The target is the polyhydroxyalkanoic acid system protein from Pseudomonadota.

Target sequence: MAFINGPVPESFERRVTATAREFERDLRQAWPGVEGGAASLRFRLQDGAQRLVIDIEPAGVRRLGLFELPQLIVRYGFGPGEEAARRALLARLDRAMQKGGG

Starting binder sequence: GLSPEEQARRFNEEYASRFAELNVEFSPDEDGWYSYIADEGENEIVRLSIPRSKEYLIPELLDALREAIEEYLREKERRQ

Folding the sequences together gives this model.
């Protein structure tokens, strides 16, 4: 499910717990045709007419008890299109990248 | 001690009954245990995994998850 309350805007950012390499691995699994990578900190994908650029930025480490949690800022930039297309693409990516089933 | 499944169930019950808006996942995966907690707007509160070889840390994991939830809830209330 998406982390957006209300309509999905053409651009927004999130804080997530991941290294850049972990994010890349998960995104490639969710969308095998994605271009770019953790080294460039940028990914591009196309879902029909809907383009999406994802930029990531390491954002330090969150400490909770014994655990150290690497943080990223993840910036989503959608190309032109309908809100419904943005919502559908984001929901698909979020569902596939949420580690609930394996 | 309690099984990991029972510990997860009790943890989820504590937060689901108090805060119906929390989406809490604490489940096994191919390498160990995975937890992911978000609010109803699906903002990530915490994501944390441990390998199966470190299951002895599950009590510490659950304490960390509780700390993260309560910190988030305090911050959310301050913004309202």
């Amino acid at each position: 499910m998406a982390f957006i309350n209300g309509p999905v805007p053409e651009s927004f950012e999130r804080r997530v717990t991941a290294t850049a390499r972990e994010f890349e691995r998960d995104l490639r699994q969710a969308w095998p045709g994605v271009e770019g990578g953790a080294a460039s900190l940028r990914f591009r994908l196309q879902d029909g007419a809907q383009r999406l650029v994802i930029d990531i930025e390491p954002a330090g480490v969150r400490r909770l008890g014994l655990f150290e949690l690497p943080q990223l800022i993840v910036r989503y930039g959608f190309g032109p299109g309908e809100e419904a297309a943005r919502r559908a693409l984001l929901a698909r990516l979020d569902r596939a990248m949420q580690k609930g089933g394996g | 001690g309690l099984s990991p499944e029972e510990q997860a169930r009790r943890f989820n019950e504590e937060y689901a009954s108090r805060f119906a808006e929390l989406n809490v996942e604490f489940s096994p995966d191919e390498d160990g245990w995975y937890s992911y907690i978000a609010d109803e707007g699906e903002n990530e509160i915490v994501r944390l995994s441990i390998p199966r070889s470190k299951e002895y840390l599950i009590p510490e994991l659950l304490d960390a998850l509780r700390e993260a939830i309560e910190e988030y809830l305090r911050e959310k209330e301050r913004r309202q």

All structures here are computed, and the effects on binding drawn from them are predictions that no experiment has tested.

## Positions 27 and 45

What happens when two binder strands receive Ser27→His and Ile45→Glu? Predicted affinity falls sharply from the starting design, our baseline. Ser27 has no steady contact, whereas Ile45 makes a backbone hydrogen bond with target Arg62. The mutant cannot be placed reliably on the target. Glutamate may support the strand less well than isoleucine, though His27 could share the blame.

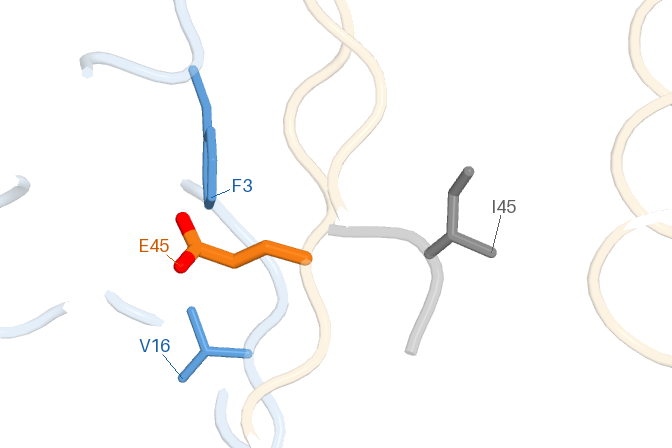
Ile45→Glu overlaid on the baseline pose, with the old side chain gray, the new one orange, and target Phe3 and Val16 blue. These views use one predicted model apiece and draw its polar contacts as dashes; the text counts only contacts that most of the models share.

## Positions 46 and 67

How about two conservative substitutions, Val46→Ile in the third strand and Glu67→Asp in the second helix? They bring a large predicted loss. In the baseline, Val46 grazes target Arg62, Leu64 and Leu69, and Glu67 rests against that same leucine. With no dependable model of the mutant complex, crowding by isoleucine and the shorter reach of aspartate are only possibilities.

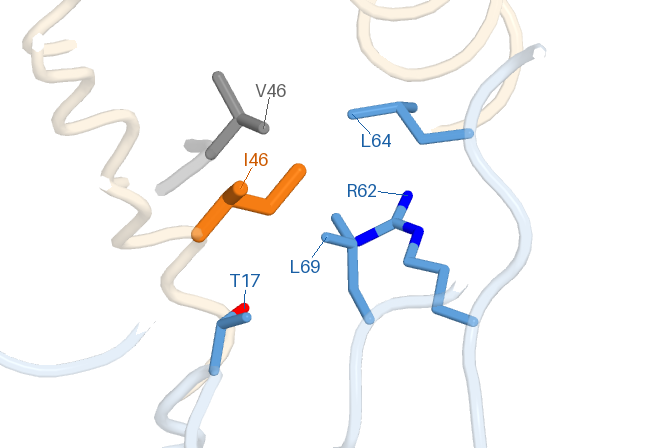
Val46→Ile beside target Thr17, Arg62, Leu64 and Leu69.

## Positions 42 and 60

Suppose two acids turn hydrophobic, with Glu42→Phe in a loop and Glu60→Ile in the second helix? The pair is predicted to be harmless but no improvement, so the baseline stays. Phe42 gives up glutamate's contact with target Phe3, while Ile60 still meets target Leu66. The binder shifts, gaining hydrogen bonds to the backbone of target Arg15 and losing one to Thr17, so the changes may cancel.

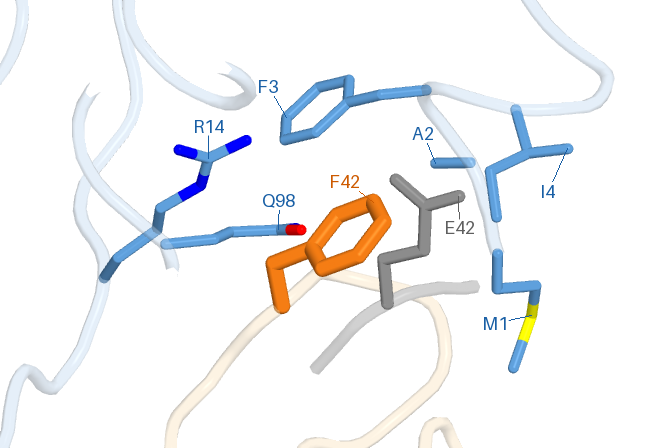
Glu42→Phe among target residues including Phe3, Ile4 and Arg14.

## Positions 34 and 45

What follows from Tyr34→Glu and Ile45→Tyr, in the second and third strands? Together they are predicted to impair binding severely. Tyr34 normally lies against target Lys99, and Ile45 hydrogen-bonds to target Arg62, but the mutant's position is uncertain. Both replacements of Ile45 accompany large losses, which suggests that isoleucine suits this strand, although neither is tested alone.

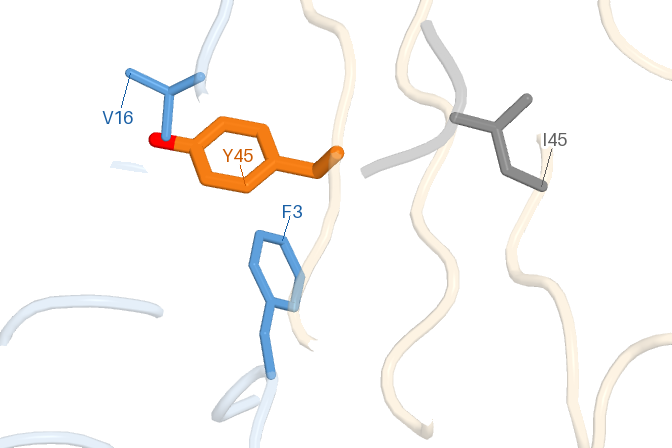
Ile45→Tyr overlaid on the baseline pose, near target Phe3 and Val16.

## Positions 64 and 67

How does the second helix respond to Ala64→Lys with Glu67→Asp? Predicted affinity drops steeply. Binder Ala64 nestles against target Leu64 and Phe67, where a long, charged lysine would plausibly fit poorly. However, no trustworthy bound arrangement emerges, and Asp67 has already appeared in one large loss, so either substitution could be responsible.

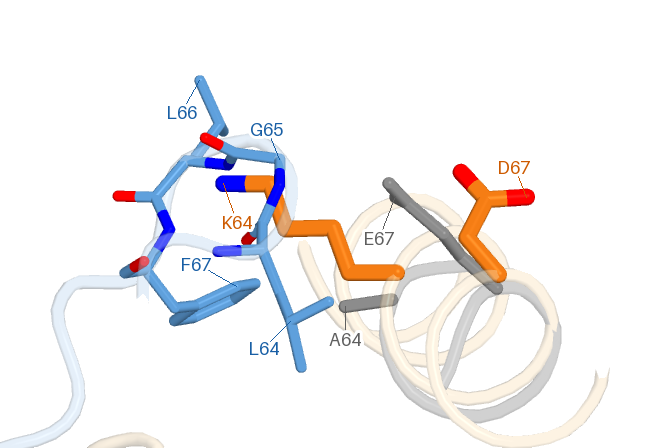
Ala64→Lys and Glu67→Asp overlaid on the baseline pose, facing target Leu64, Gly65, Leu66 and Phe67.

## Positions 41 and 42

What if two loop neighbors trade places, through Gly41→Glu and Glu42→Gly? The result is a large predicted gain, and this mutant becomes the baseline. Gly41 only skimmed the target, but Glu41 takes over the contact with target Phe3 and makes a backbone hydrogen bond with target Arg14. Binder Asn43 and Glu44 both gain hydrogen bonds to the backbone of target Arg15, though Glu44 loses one to target Thr17. Glycine can adopt backbone angles that other residues resist, so moving it may let the loop align with the target strand.

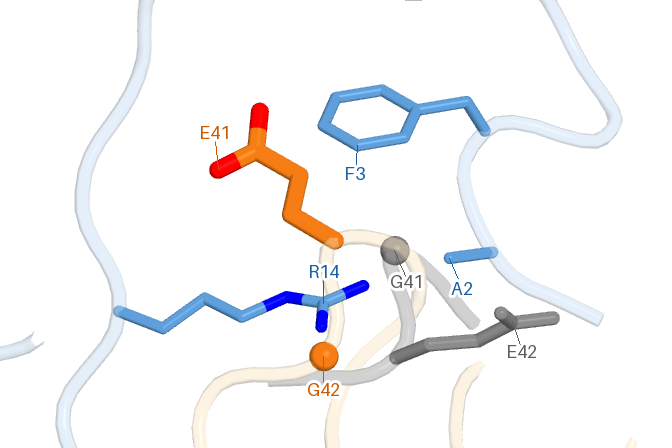
Gly41→Glu and Glu42→Gly near target Ala2, Phe3 and Arg14, with the old binder overlaid on the new pose.

## Positions 44 and 50

Where do two positive charges lead, Glu44→Arg in the loop and Ile50→Lys in the third strand? They are predicted to be very harmful. Baseline Glu44 hydrogen-bonds to the backbone of target Arg15 and Thr17 and leans on Val16 between them, while Ile50 meets target Phe67. The mutant has no reliable placement. Arginine might unsettle the loop, and lysine is probably a poorer partner for that hydrophobic surface.

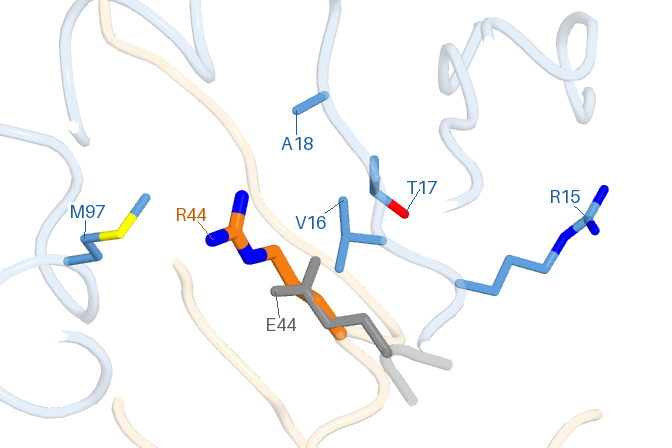
Glu44→Arg beside target Arg15, Val16, Thr17, Ala18 and Met97.

## Positions 42 and 48

What comes of Gly42→Leu in the loop with Leu48→Lys in the third strand? Predicted affinity falls. Leu42 reaches target Arg14 and Asp94, where glycine made little contact, and Lys48 keeps leucine's partners, target Phe67 and Leu69. Yet binder Glu40 loses its backbone hydrogen bond with target Phe3. A strained loop, or a charge beside hydrophobic residues, may outweigh the added packing.

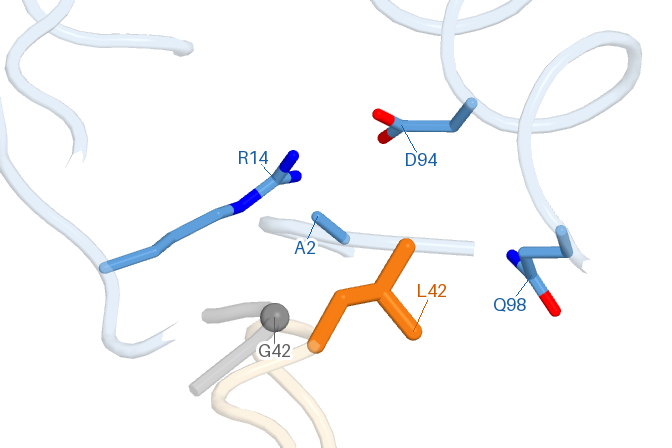
Gly42→Leu with target Ala2, Arg14, Asp94 and Gln98.

## Positions 42 and 60

And Gly42→Ile, paired with Glu60→Tyr in the second helix? This too is a predicted loss. Tyr60 keeps the contact with target Leu66, but Ile42 finds no steady partner. Binder Glu40 and Glu41 lose their interactions with target Phe3, which now meets binder Asn23 and Ala38. That rearrangement fits the idea that this loop prefers glycine at 42.

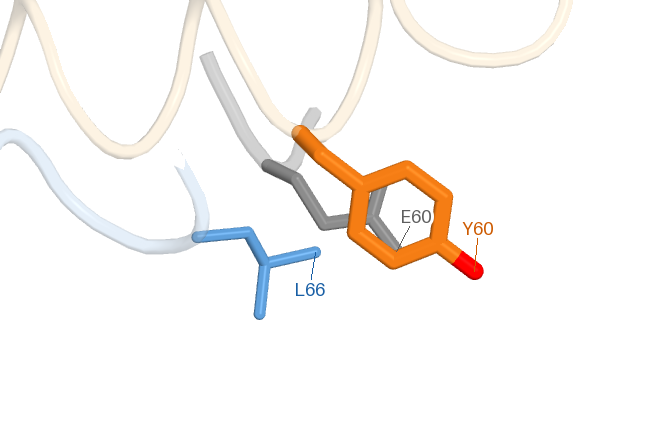
Glu60→Tyr beside target Leu66.

## Positions 60 and 67

What do Glu60→Met and Glu67→Phe do on the second helix? Predicted affinity is essentially unchanged, and neither is kept. Met60 lies against target Leu66 as glutamate did, while Phe67 only brushes target Leu64. Glutamate's own methylene groups may already supply the packing these positions can offer.

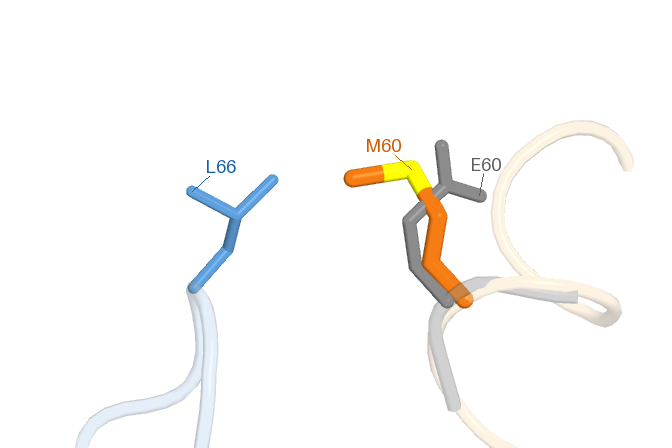
Glu60→Met beside target Leu66.

## Positions 41 and 44

How does the loop fare with Glu41→Lys and Glu44→Tyr? The predicted loss is large. Lys41 preserves the interactions with target Phe3 and Arg14. Tyr44 keeps the backbone bond to target Arg15 but lets go of Val16 and Thr17, and contacts with target Gln98 and Phe67 also thin out. This points toward position 44, although reversing the charge near target Arg14 could also be costly at 41.

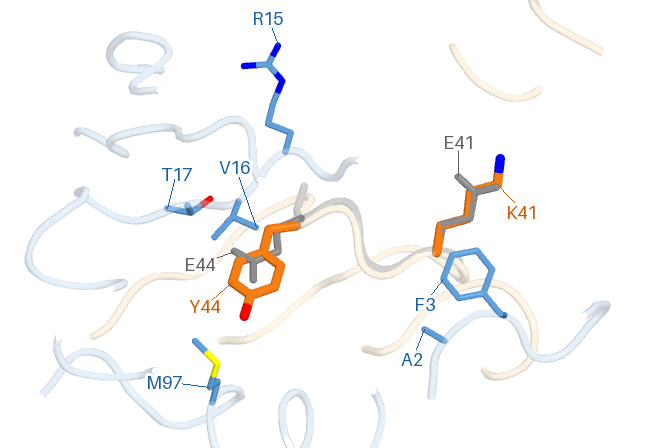
Glu44→Tyr and Glu41→Lys with target residues including Phe3, Arg15, Val16 and Thr17.

## Positions 47 and 68

What should we expect from Arg47→Leu in the third strand and Ala68→Ile in the second helix? They are predicted to impair binding greatly. Arg47 hydrogen-bonds to the backbone of target Met97 and Gln98, which a leucine side chain cannot do, and Leu47 retains only the contact with target Thr17. Ile68 engages target Leu64 more fully than alanine, but binder Glu60 and Ala64 lose target Leu66 and Phe67, respectively. The extra bulk may lever the helix away.

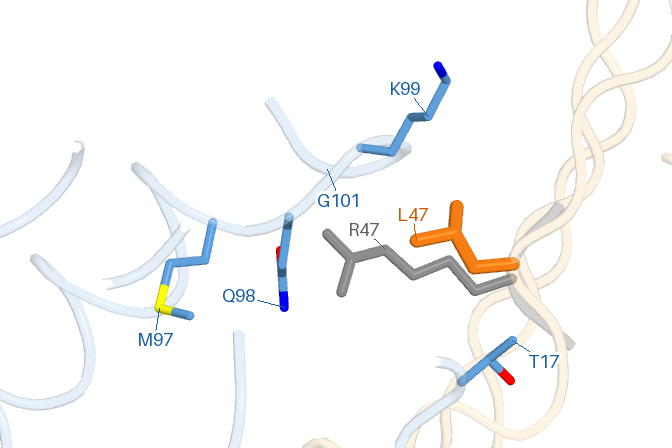
Arg47→Leu among target residues including Thr17, Met97 and Gln98.

## Positions 25 and 44

Which way do Glu25→Asp in the first strand and Glu44→Lys in the loop move the prediction? Predicted affinity falls a long way. The shorter Asp25 loses a salt bridge to target Lys99. Lys44 holds on to target Arg15 and Val16, but loses the bond to Thr17 and brings its positive charge close to target Arg14. Repulsion there is a plausible contributor.

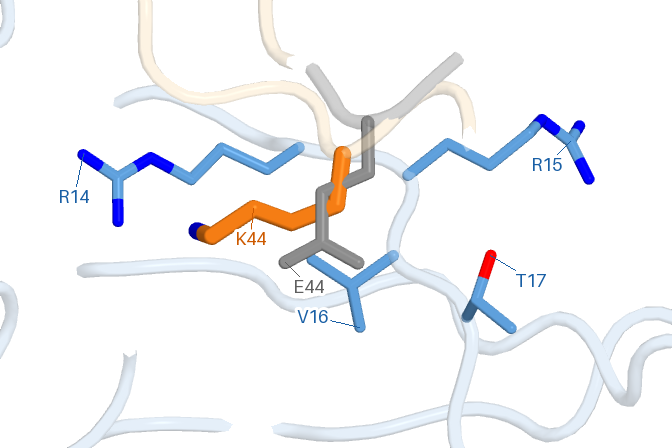
Glu44→Lys beside target Arg14, Arg15, Val16 and Thr17.

## Positions 9 and 25

What about opposite charge reversals, Arg9→Glu in the first helix and Glu25→Arg in the first strand? The pair is predicted to be helpful, and both enter the baseline. Neither new residue contacts the target steadily, and the salt bridge to target Lys99 disappears, so that bridge seems dispensable. Binder Tyr34 gains a contact with target Gly100, but the contacts do not really explain the gain.

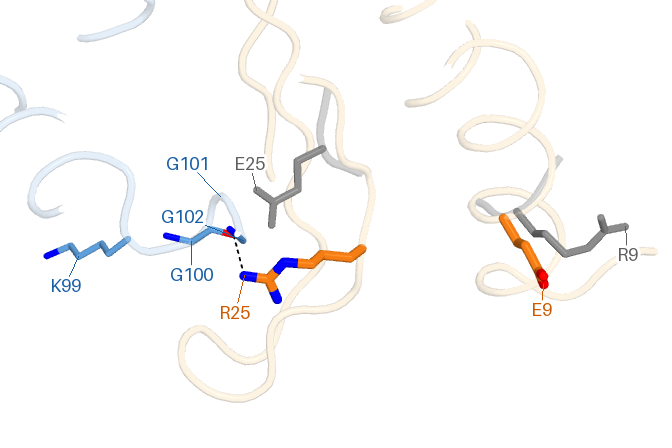
Glu25→Arg and Arg9→Glu with target Lys99 through Gly102, the old binder overlaid on the new pose.

## Positions 67 and 71

How do Glu67→Tyr and Glu71→Arg play out along the second helix? They give a predicted loss. Tyr67 still rests on target Leu64, but Arg71 cannot replace glutamate's salt bridge with target Arg62. Binder Ile50 also parts from target Phe67, and binder Tyr34 from target Gly100. Since an aromatic residue at 67 was tolerated earlier, the charge reversal is the likelier cause.

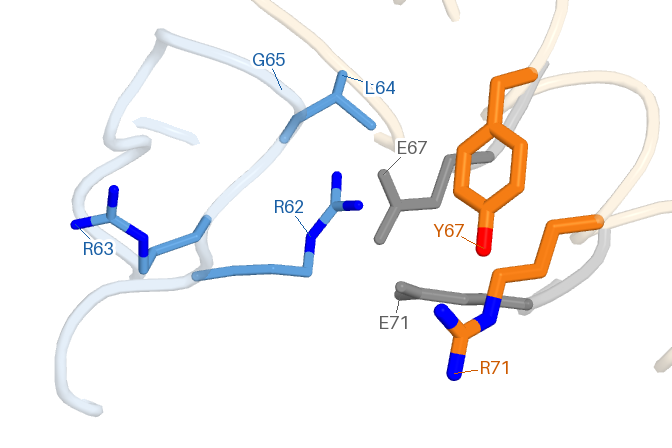
Glu67→Tyr and Glu71→Arg facing target Arg62, Arg63, Leu64 and Gly65.

## Positions 41 and 68

What results from Glu41→Phe in the loop and Ala68→Val in the second helix? This mutant is predicted to be strongly harmful to binding. Phe41 keeps target Phe3 and Arg14 as partners, and Val68 keeps target Leu64. Despite new contacts elsewhere, binder Glu60 and Ala64 again lose target Leu66 and Phe67. The resemblance to the Ile68 mutant suggests limited room at 68, though removing the charge at 41 may matter too.

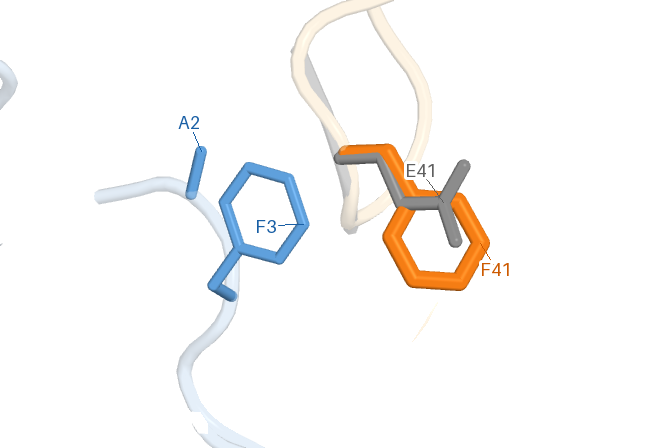
Glu41→Phe beside target Ala2 and Phe3.

## What this target asks of a binder

The best design carries Arg9→Glu, Glu25→Arg, Gly41→Glu and Glu42→Gly, with a confidently modeled interface and a large predicted gain over the start.

Its sequence: GLSPEEQAERFNEEYASRFAELNVRFSPDEDGWYSYIADEEGNEIVRLSIPRSKEYLIPELLDALREAIEEYLREKERRQ

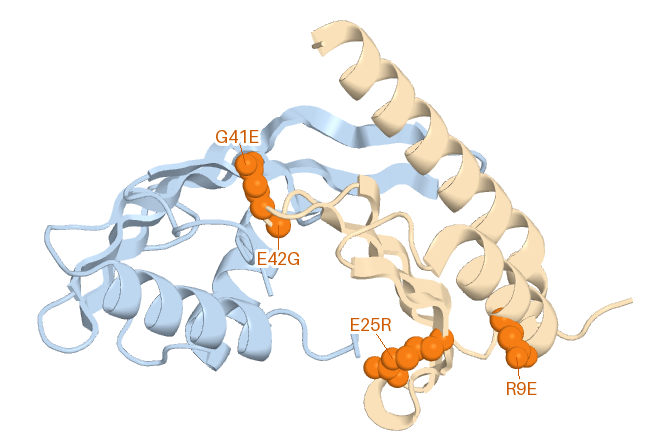
The final complex, with the target pale blue, the binder pale orange, and side chains that differ from the start as orange spheres.

Because substitutions come in pairs, preferences at single positions remain inferences. The predictions favor a binder loop, residues 40 to 44, that hydrogen-bonds along the target backbone at Phe3, Arg15 and Thr17. It does best with glutamate at 41 and 44 and glycine at 42.

They also favor covering the target's hydrophobic Leu64, Leu66 and Phe67 with binder Leu48, Ile50 and Leu61, alongside small alanines at 64 and 68. Binder Ile45 and Glu71 engage target Arg62, while binder Tyr34 and Tyr36 meet target Gly100 and Gln98. Binder position 60 is more forgiving, accepting isoleucine or methionine.

On the binder, the predictions argue against positive or aromatic residues at 41 and 44, positive charge at 71, lysine on the hydrophobic face, bulk at 64 or 68, aspartate at 67, and replacing Ile45 or Arg47.